# Mutating a nanobody against a YxeA family protein

The target is a YxeA family protein from Staphylococcaceae.

Target sequence: MGVIDQFNPFEKEENGYLKTKKPDGKVDLSRSTYTQKIYDKKGESRKITFTSEKPLKVDRYLMIKHKGAHVSGYIEVDVSDIPEKAFNEIEK

Starting nanobody, numbered sequentially: DVQLVESGGGVVQPGGSLRLSCVASGYPVSSAVMGWYRQAPGKEREKVAHITSKGSTYYADSAKGRFTISRDESKNTVYLQMNSLRPEDTAAYYCRAIRVRSNPSYWGQGTLVTVSS

Folding the sequences together gives this model.
């Protein structure tokens, strides 16, 4: 198992979890923007901004793939796939 | 289509106990996150406890050490055992089910708990 040091150009991709809400804005006629907290498996949060190709259904759960503030992707997940500490923060 | 019916509320003196029940129909409680929430007059609804489909439990700080959530899969029922009740536990208590797939959420109509001398 290796540790990526400070001079490696690649940050590690991490997973964060959220429950969807109404979009914060639109990028254009179709794409929507979202700014909200995501929670990791330890229940620690970070604020993140991401764009969807269409408005997301509200009250759904997503796993966000990200490197720091940069979002590389997201997928919809079931409650059973969400780490317990993240779920507790999402549904506090 | 999940239906939830709570029972077991009532009036008790401080220090007393109550056991709330939530009978579910239309979906197994073992395949949902089952929770108890409460809402006191003039306050926002707050989580009290939940039990996950895998049986892990969570308690709000106000409930730890006094309340116990459990379930009986054979009766498709979830319980909240409330001990050492205080006046601030007075609230309407609601059962909630979150199905672990597709994740729709369902609420019961509530049962009233009053703790007073």
């Amino acid at each position: 198992m290796g540790v990526i040091d400070q001079f490696n150009p690649f940050e590690k991709e991490e997973n964060g979890y959220l429950k969807t809400k109404k979009p914060d804005g639109k990028v254009d006629l179709s794409r929507s923007t979202y700014t909200q907290k995501i929670y990791d498996k330890k229940g620690e949060s970070r604020k993140i901004t991401f764009t969807s190709e269409k408005p997301l259904k509200v009250d759904r759960y997503l796993m966000i793939k990200h490197k720091g503030a940069h979002v590389s992707g997201y997928i919809e997940v079931d409650v059973s796939d969400i780490p317990e500490k993240a779920f507790n923060e999402i549904e506090k | 289509d999940v239906q939830l019916v709570e029972s077991g509320g009532g009036v008790v003196q401080p220090g007393g106990s109550l056991r709330l029940s939530c009978v579910a129909s239309g979906y197994p409680v073992s395949s949902a996150v089952m929770g108890w929430y409460r809402q006191a007059p003039g306050k926002e609804r707050e989580k009290v406890a939940h039990i996950t489909s895998k049986g892990s439990t969570y308690y709000a700080d106000s409930a730890k050490g006094r309340f116990t959530i459990s379930r009986d899969e054979s009766k498709n029922t979830v319980y909240l055992q409330m001990n050492s009740l205080r006046p601030e536990d007075t609230a309407a208590y609601y059962c909630r089910a979150i199905r672990v797939r597709s994740n729709p959420s369902y609420w019961g109509q509530g049962t009233l708990v009053t703790v007073s001398s």

All structures and binding effects described here are computed predictions, not measurements.

## T52→N, Y58→F, I98→L and R99→K

In the nanobody's CDR2, T52 grazes target E84 and Y58 rests on target N88. In CDR3, I98 packs against target F87 and E91, while R99 brushes target V79.

This variant outperforms the starting design in silico and becomes the parent, the best design so far. N52 hydrogen-bonds to E84, L98 packs on V79 and F87, and F58 and K99 keep their predecessors' contacts. Binder K47 gains packing on target E91 and a hydrogen bond to its backbone, and binder V100 gains a backbone bond with target S80. Leucine may suit the hydrophobic patch better, but no single mutation can take the credit.

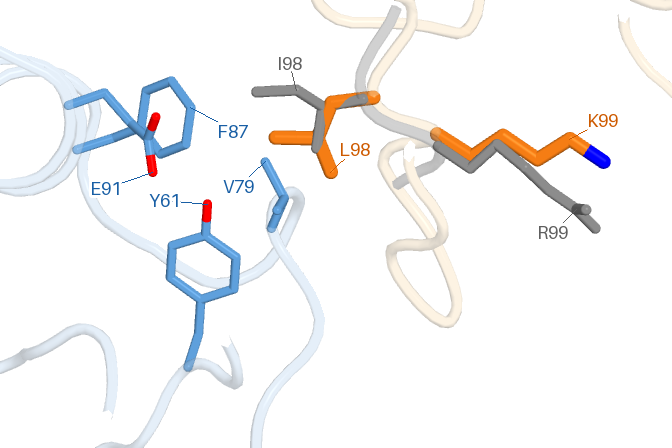
I98→L and R99→K with target Y61, V79, F87 and E91; in close-ups, old side chains are gray, new ones orange and target residues blue. Each close-up shows one of several predicted models, with close polar atoms joined by dashes; a bond that most other predictions lack is treated as absent in the text.

## K54→T

K54, in CDR2, has no stable contact with the target. The variant underperforms the parent by a wide margin in silico and is dropped. It cannot be placed confidently on the target, and the contacts do not explain why.

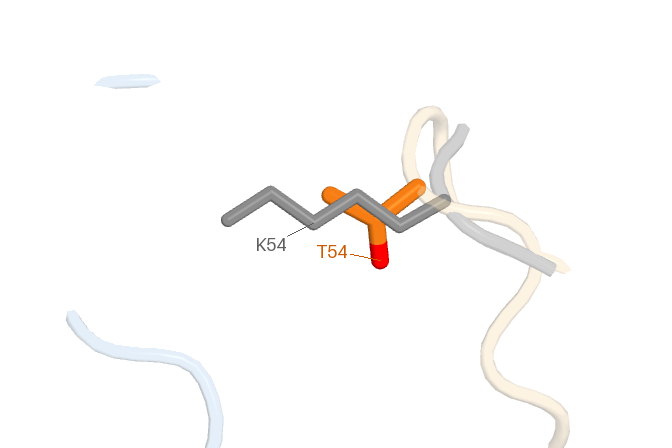
K54→T, with no target residue near enough to draw.

## H50→R, S56→T, R96→Y and S102→R

In CDR2, H50 packs on target F87 and hydrogen-bonds to N88, while S56 hydrogen-bonds to target E84. In CDR3, R96 forms a salt bridge with target E91 but lies near the like-charged K19, and the backbone of S102 bonds to target D78.

In silico, the combination greatly underperforms and is discarded, with no reliable binding mode. Tyrosine would relieve the charge repulsion but give up the salt bridge, though any of the four mutations could be responsible.

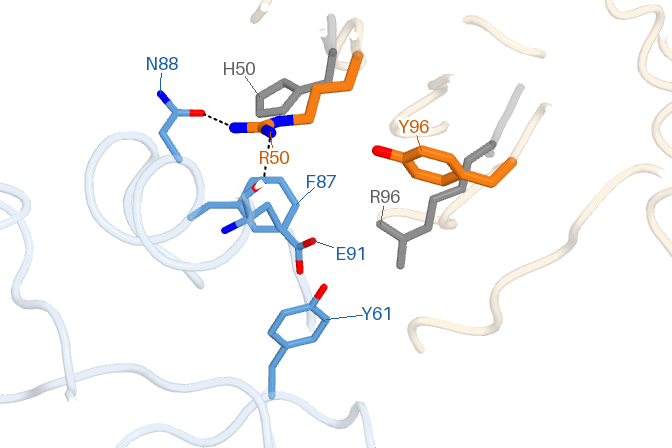
H50→R and R96→Y with target Y61, F87, N88 and E91.

## K99→T and R101→P

Within CDR3, K99 only skims target V79, and R101 packs on target D78.

The variant performs on a par with the parent in silico, so the parent stays. T99 makes no lasting contact and P101 hardly reaches D78. Binder V100 gains packing on D78 but loses its backbone hydrogen bonds to target V79 and S80, suggesting a loop shift whose gains and losses roughly cancel.

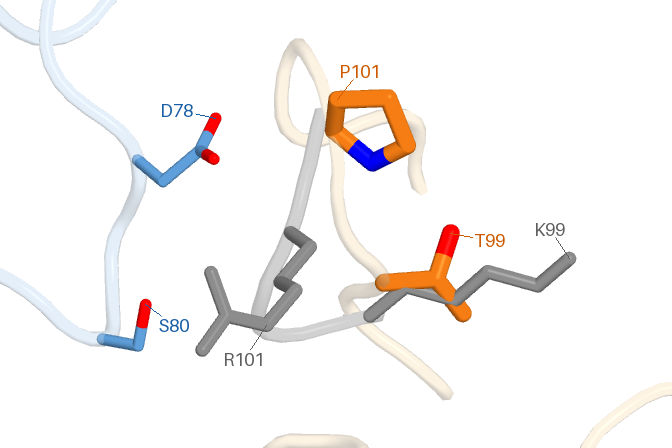
R101→P and K99→T with target D78 and S80.

## N103→S

N103, in CDR3, packs on target Y61, D78 and V79 and hydrogen-bonds to the backbone of V77 and V79.

Serine underperforms in silico and is not kept. The model finds no convincing placement, perhaps because a short hydroxyl side chain cannot replace an amide that both donates and accepts hydrogen bonds at greater reach.

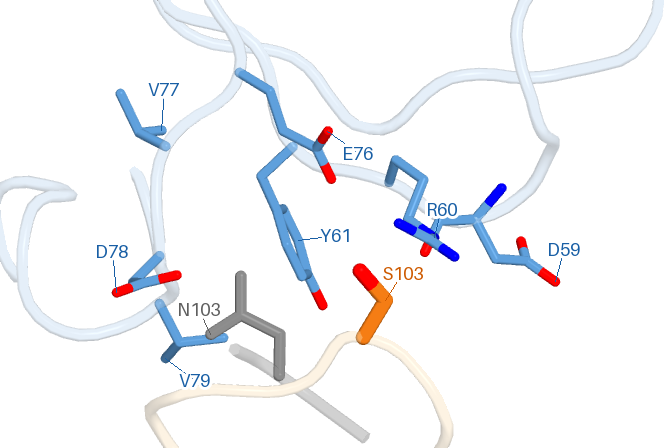
N103→S with target D59, R60, Y61, E76, V77, D78 and V79.

## K99→R

This mutation restores the starting residue in CDR3, where K99 brushes target V79. The reversion underperforms the parent in silico and is set aside, its position on the target uncertain. Lysine thus seems preferable to arginine here, although so faint a contact offers no explanation.

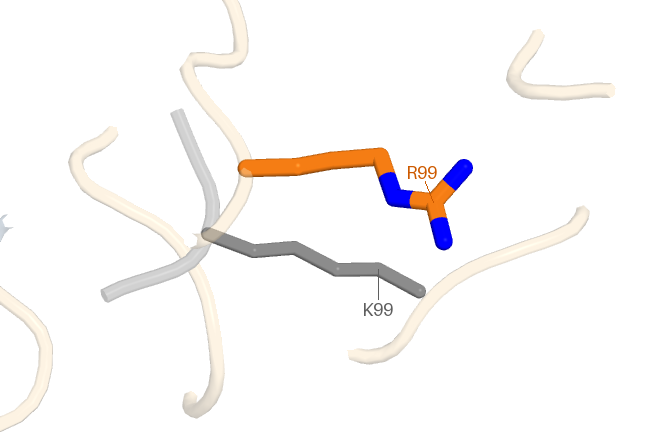
K99→R, with no target residue close enough to show.

## S102→G

S102, in CDR3, hydrogen-bonds to target D78 through its backbone.

With glycine, the variant outperforms the parent in silico and replaces it. G102 keeps the same bond, so the contacts do not account for the gain. Glycine's wider range of backbone angles may let the loop settle with less strain.

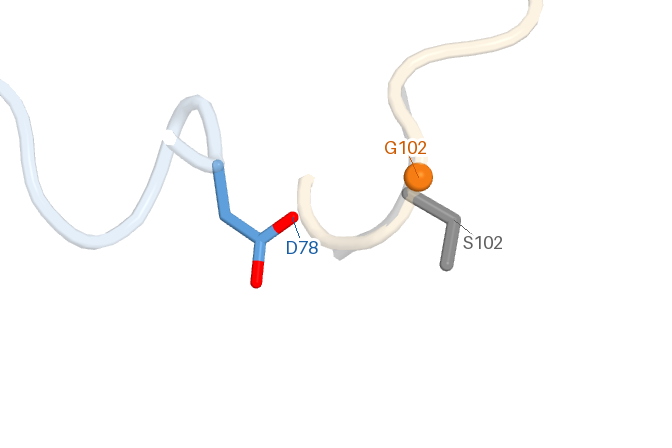
S102→G with target D78.

## H50→Y and G102→P

H50 in CDR2 sits on target F87 and bonds to N88, while G102 in CDR3 offers its backbone to target D78.

The pair underperforms heavily in silico, yields no dependable complex and is rejected. Tyrosine may be too large for the histidine's site, and proline restricts the backbone and lacks an amide hydrogen. Either could be the cause.

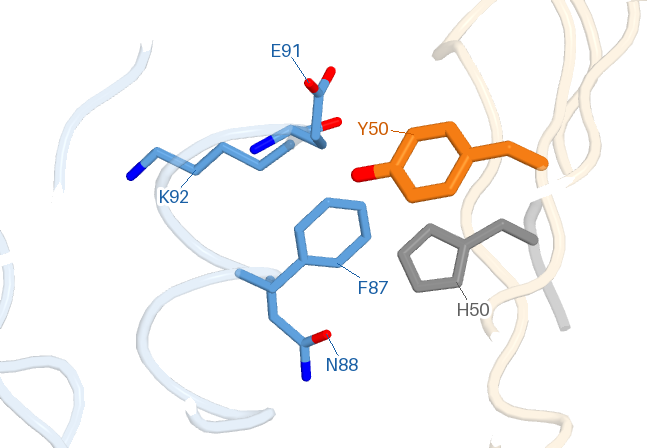
H50→Y with target F87, N88, E91 and K92.

## N52→Y and R101→Y

In the current parent, N52 of CDR2 only grazes target E84, and R101 of CDR3 lies against target D78.

The double tyrosine variant markedly underperforms in silico, so the parent stands. No trustworthy arrangement emerges. Bulky rings may fit poorly beside these acidic residues, but the two effects cannot be separated.

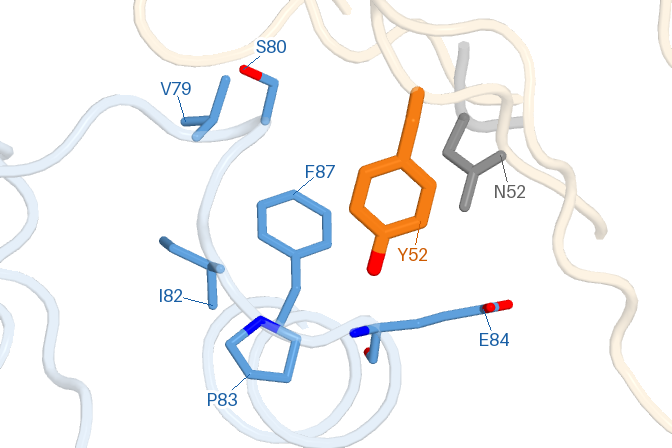
N52→Y with target V79, S80, I82, P83, E84 and F87.

## N103→S with G102 in place

The mutation now meets the glycine-containing CDR3, where N103 still packs on target Y61, D78 and V79 and bonds to the V77 and V79 backbone.

In silico it underperforms by far and is dropped. S103 just brushes target D59, while binder V100 loses its packing on V79 and binder R101 its packing on D78. Asparagine appears to hold the neighboring residues in place too.

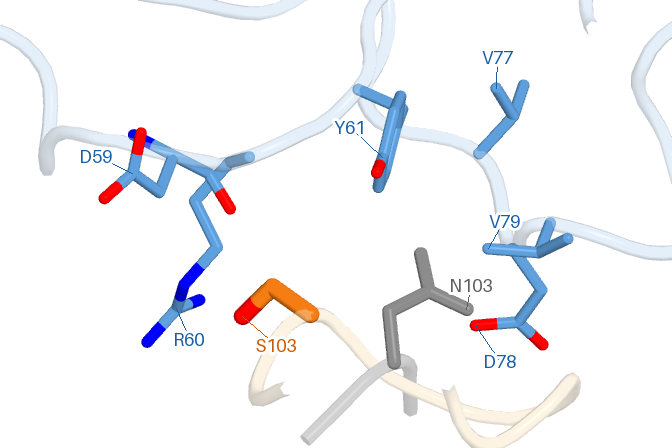
N103→S with target D59, R60, Y61, V77, D78 and V79.

## L98→A

L98, in CDR3, packs against target V79 and F87. Alanine severely underperforms in silico and is not adopted. The complex is no longer confidently modelled, probably because a methyl group cannot cover the hydrophobic surface that leucine buries.

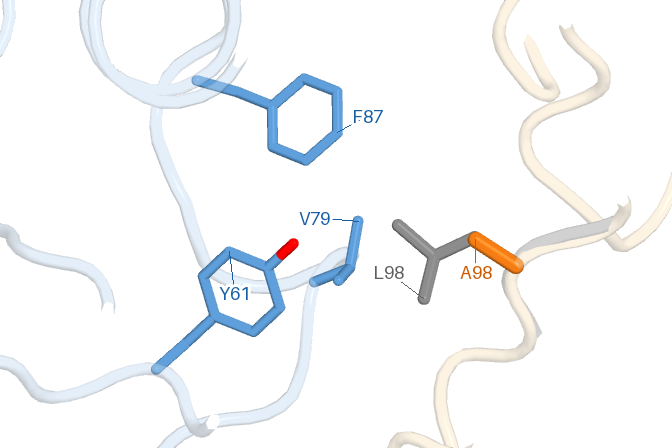
L98→A laid onto the parent's pose, with target Y61, V79 and F87.

## N52→I, F58→L, L98→F and V100→A

In CDR2, N52 skims target E84 and F58 rests on target N88 and K92. In CDR3, L98 contacts target V79 and F87, while V100 packs on target V79 and S80 and forms backbone bonds with both.

Together these mutations greatly underperform in silico, and none is retained. The binding mode is unresolved. Phenylalanine could crowd position 98 and alanine could leave a gap at 100, but blame cannot be assigned.

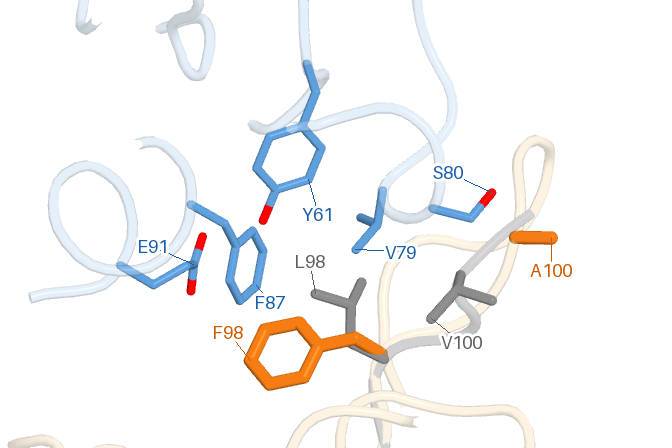
V100→A and L98→F laid onto the parent's pose, with target Y61, V79, S80, F87 and E91.

## N52→T, S56→N, F58→I and L98→Y

Three mutations fall in CDR2, where N52 grazes target E84, S56 hydrogen-bonds to it, and F58 lies on target N88 and K92. The fourth replaces CDR3's L98, which packs on target V79 and F87.

The variant underperforms badly in silico and is discarded, with no credible placement. A ring at 98 is again a suspect, as is a disturbed bond to E84, but neither is isolated.

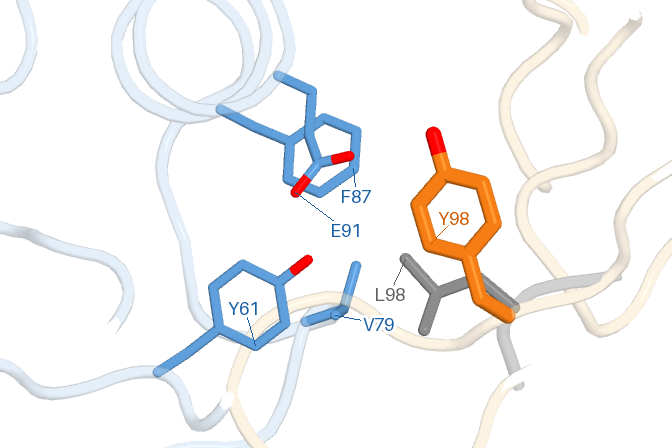
L98→Y laid onto the parent's pose, with target Y61, V79, F87 and E91.

## F58→N and S105→T

F58, in CDR2, packs on target N88 and K92, whereas S105, in CDR3, has no persistent target contact.

This pair outperforms the parent in silico and is carried forward. N58 packs on N88 but not K92, T105 remains out of contact, and the binder's framework residue Y37 gains a hydrogen bond to target E91. A smaller, polar residue at 58 may suit this polar surface, though T105 could contribute indirectly.

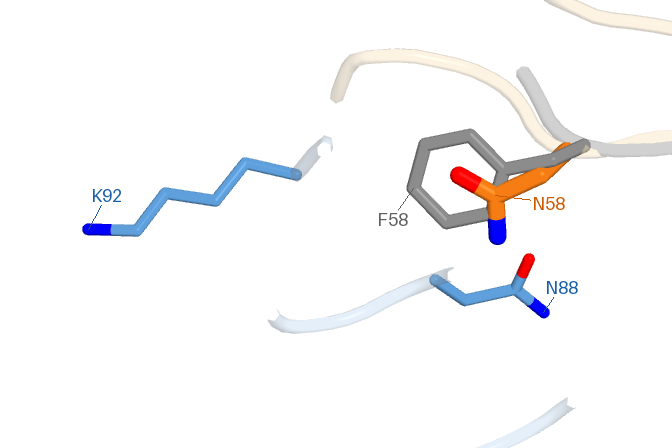
F58→N with target N88 and K92.

## N103→S with N58 and T105 in place

In the new parent, N103 retains its packing on target Y61, D78 and V79 and its bonds to the V77 and V79 backbone.

Once more serine underperforms in silico, by a large margin, and is rejected. S103 has no stable contact, and binder V100 stops packing on target V79 and S80, again suggesting that asparagine anchors the loop.

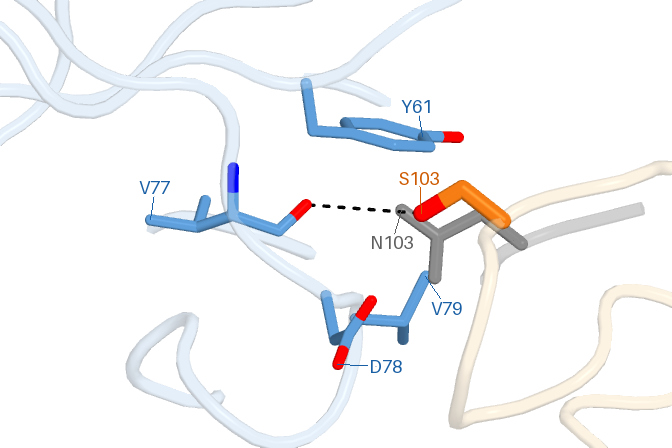
N103→S with target Y61, V77, D78 and V79.

## V100→A

V100, in CDR3, both packs on target V79 and S80 and hydrogen-bonds to them through its backbone.

Alanine underperforms sharply in silico, so valine stays. A100 still bonds to S80 but loses the packing and the backbone bond with V79. Valine's branched side chain probably buries surface while keeping the backbones aligned.

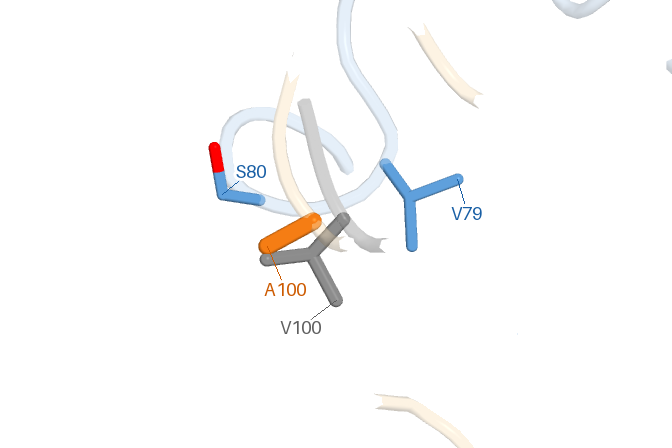
V100→A with target V79 and S80.

## The resulting design

The best design is the parent produced by F58→N and S105→T. It carries T52→N, Y58→N, I98→L, R99→K, S102→G and S105→T and far outperforms the starting nanobody in silico, with moderate confidence in its predicted interface.

Final sequence: DVQLVESGGGVVQPGGSLRLSCVASGYPVSSAVMGWYRQAPGKEREKVAHINSKGSTNYADSAKGRFTISRDESKNTVYLQMNSLRPEDTAAYYCRALKVRGNPTYWGQGTLVTVSS

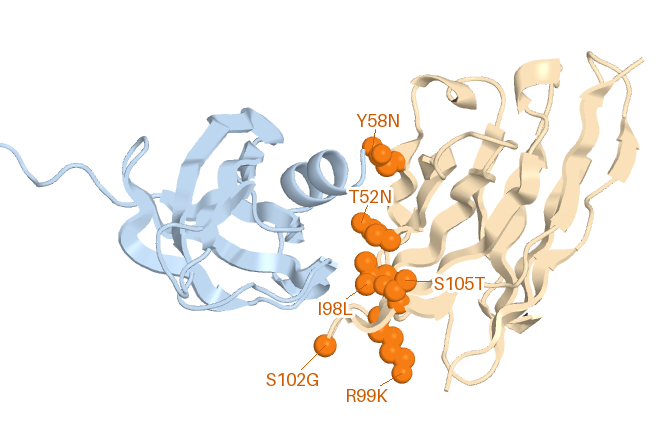
The final complex, with the target pale blue, the binder pale orange and side chains that differ from the start as orange spheres.

## What this target wants from a binder

The predictions favor a CDR3 fitted closely to target residues V77 to S80. Single mutations support leucine at binder position 98 against target V79 and F87, valine at 100 for packing and backbone pairing, and asparagine at 103 to bond to the target backbone. Glycine is preferred to serine at 102, beside target D78.

Along the target's helix, binder V33 and H50 pack on F87, H50 and N58 meet N88, and S56 bonds to E84. Binder Y37, K47 and R96 offer polar or positive partners to target E91. These contacts are modelled, but their individual contributions are untested.

The predictions argue against shrinking binder positions 98, 100 or 103, and against K54→T and K99→R despite their minimal contact. Aromatic replacements at 50, 52, 96, 98 and 101 also fare poorly, but only in combinations, so that warning is less certain.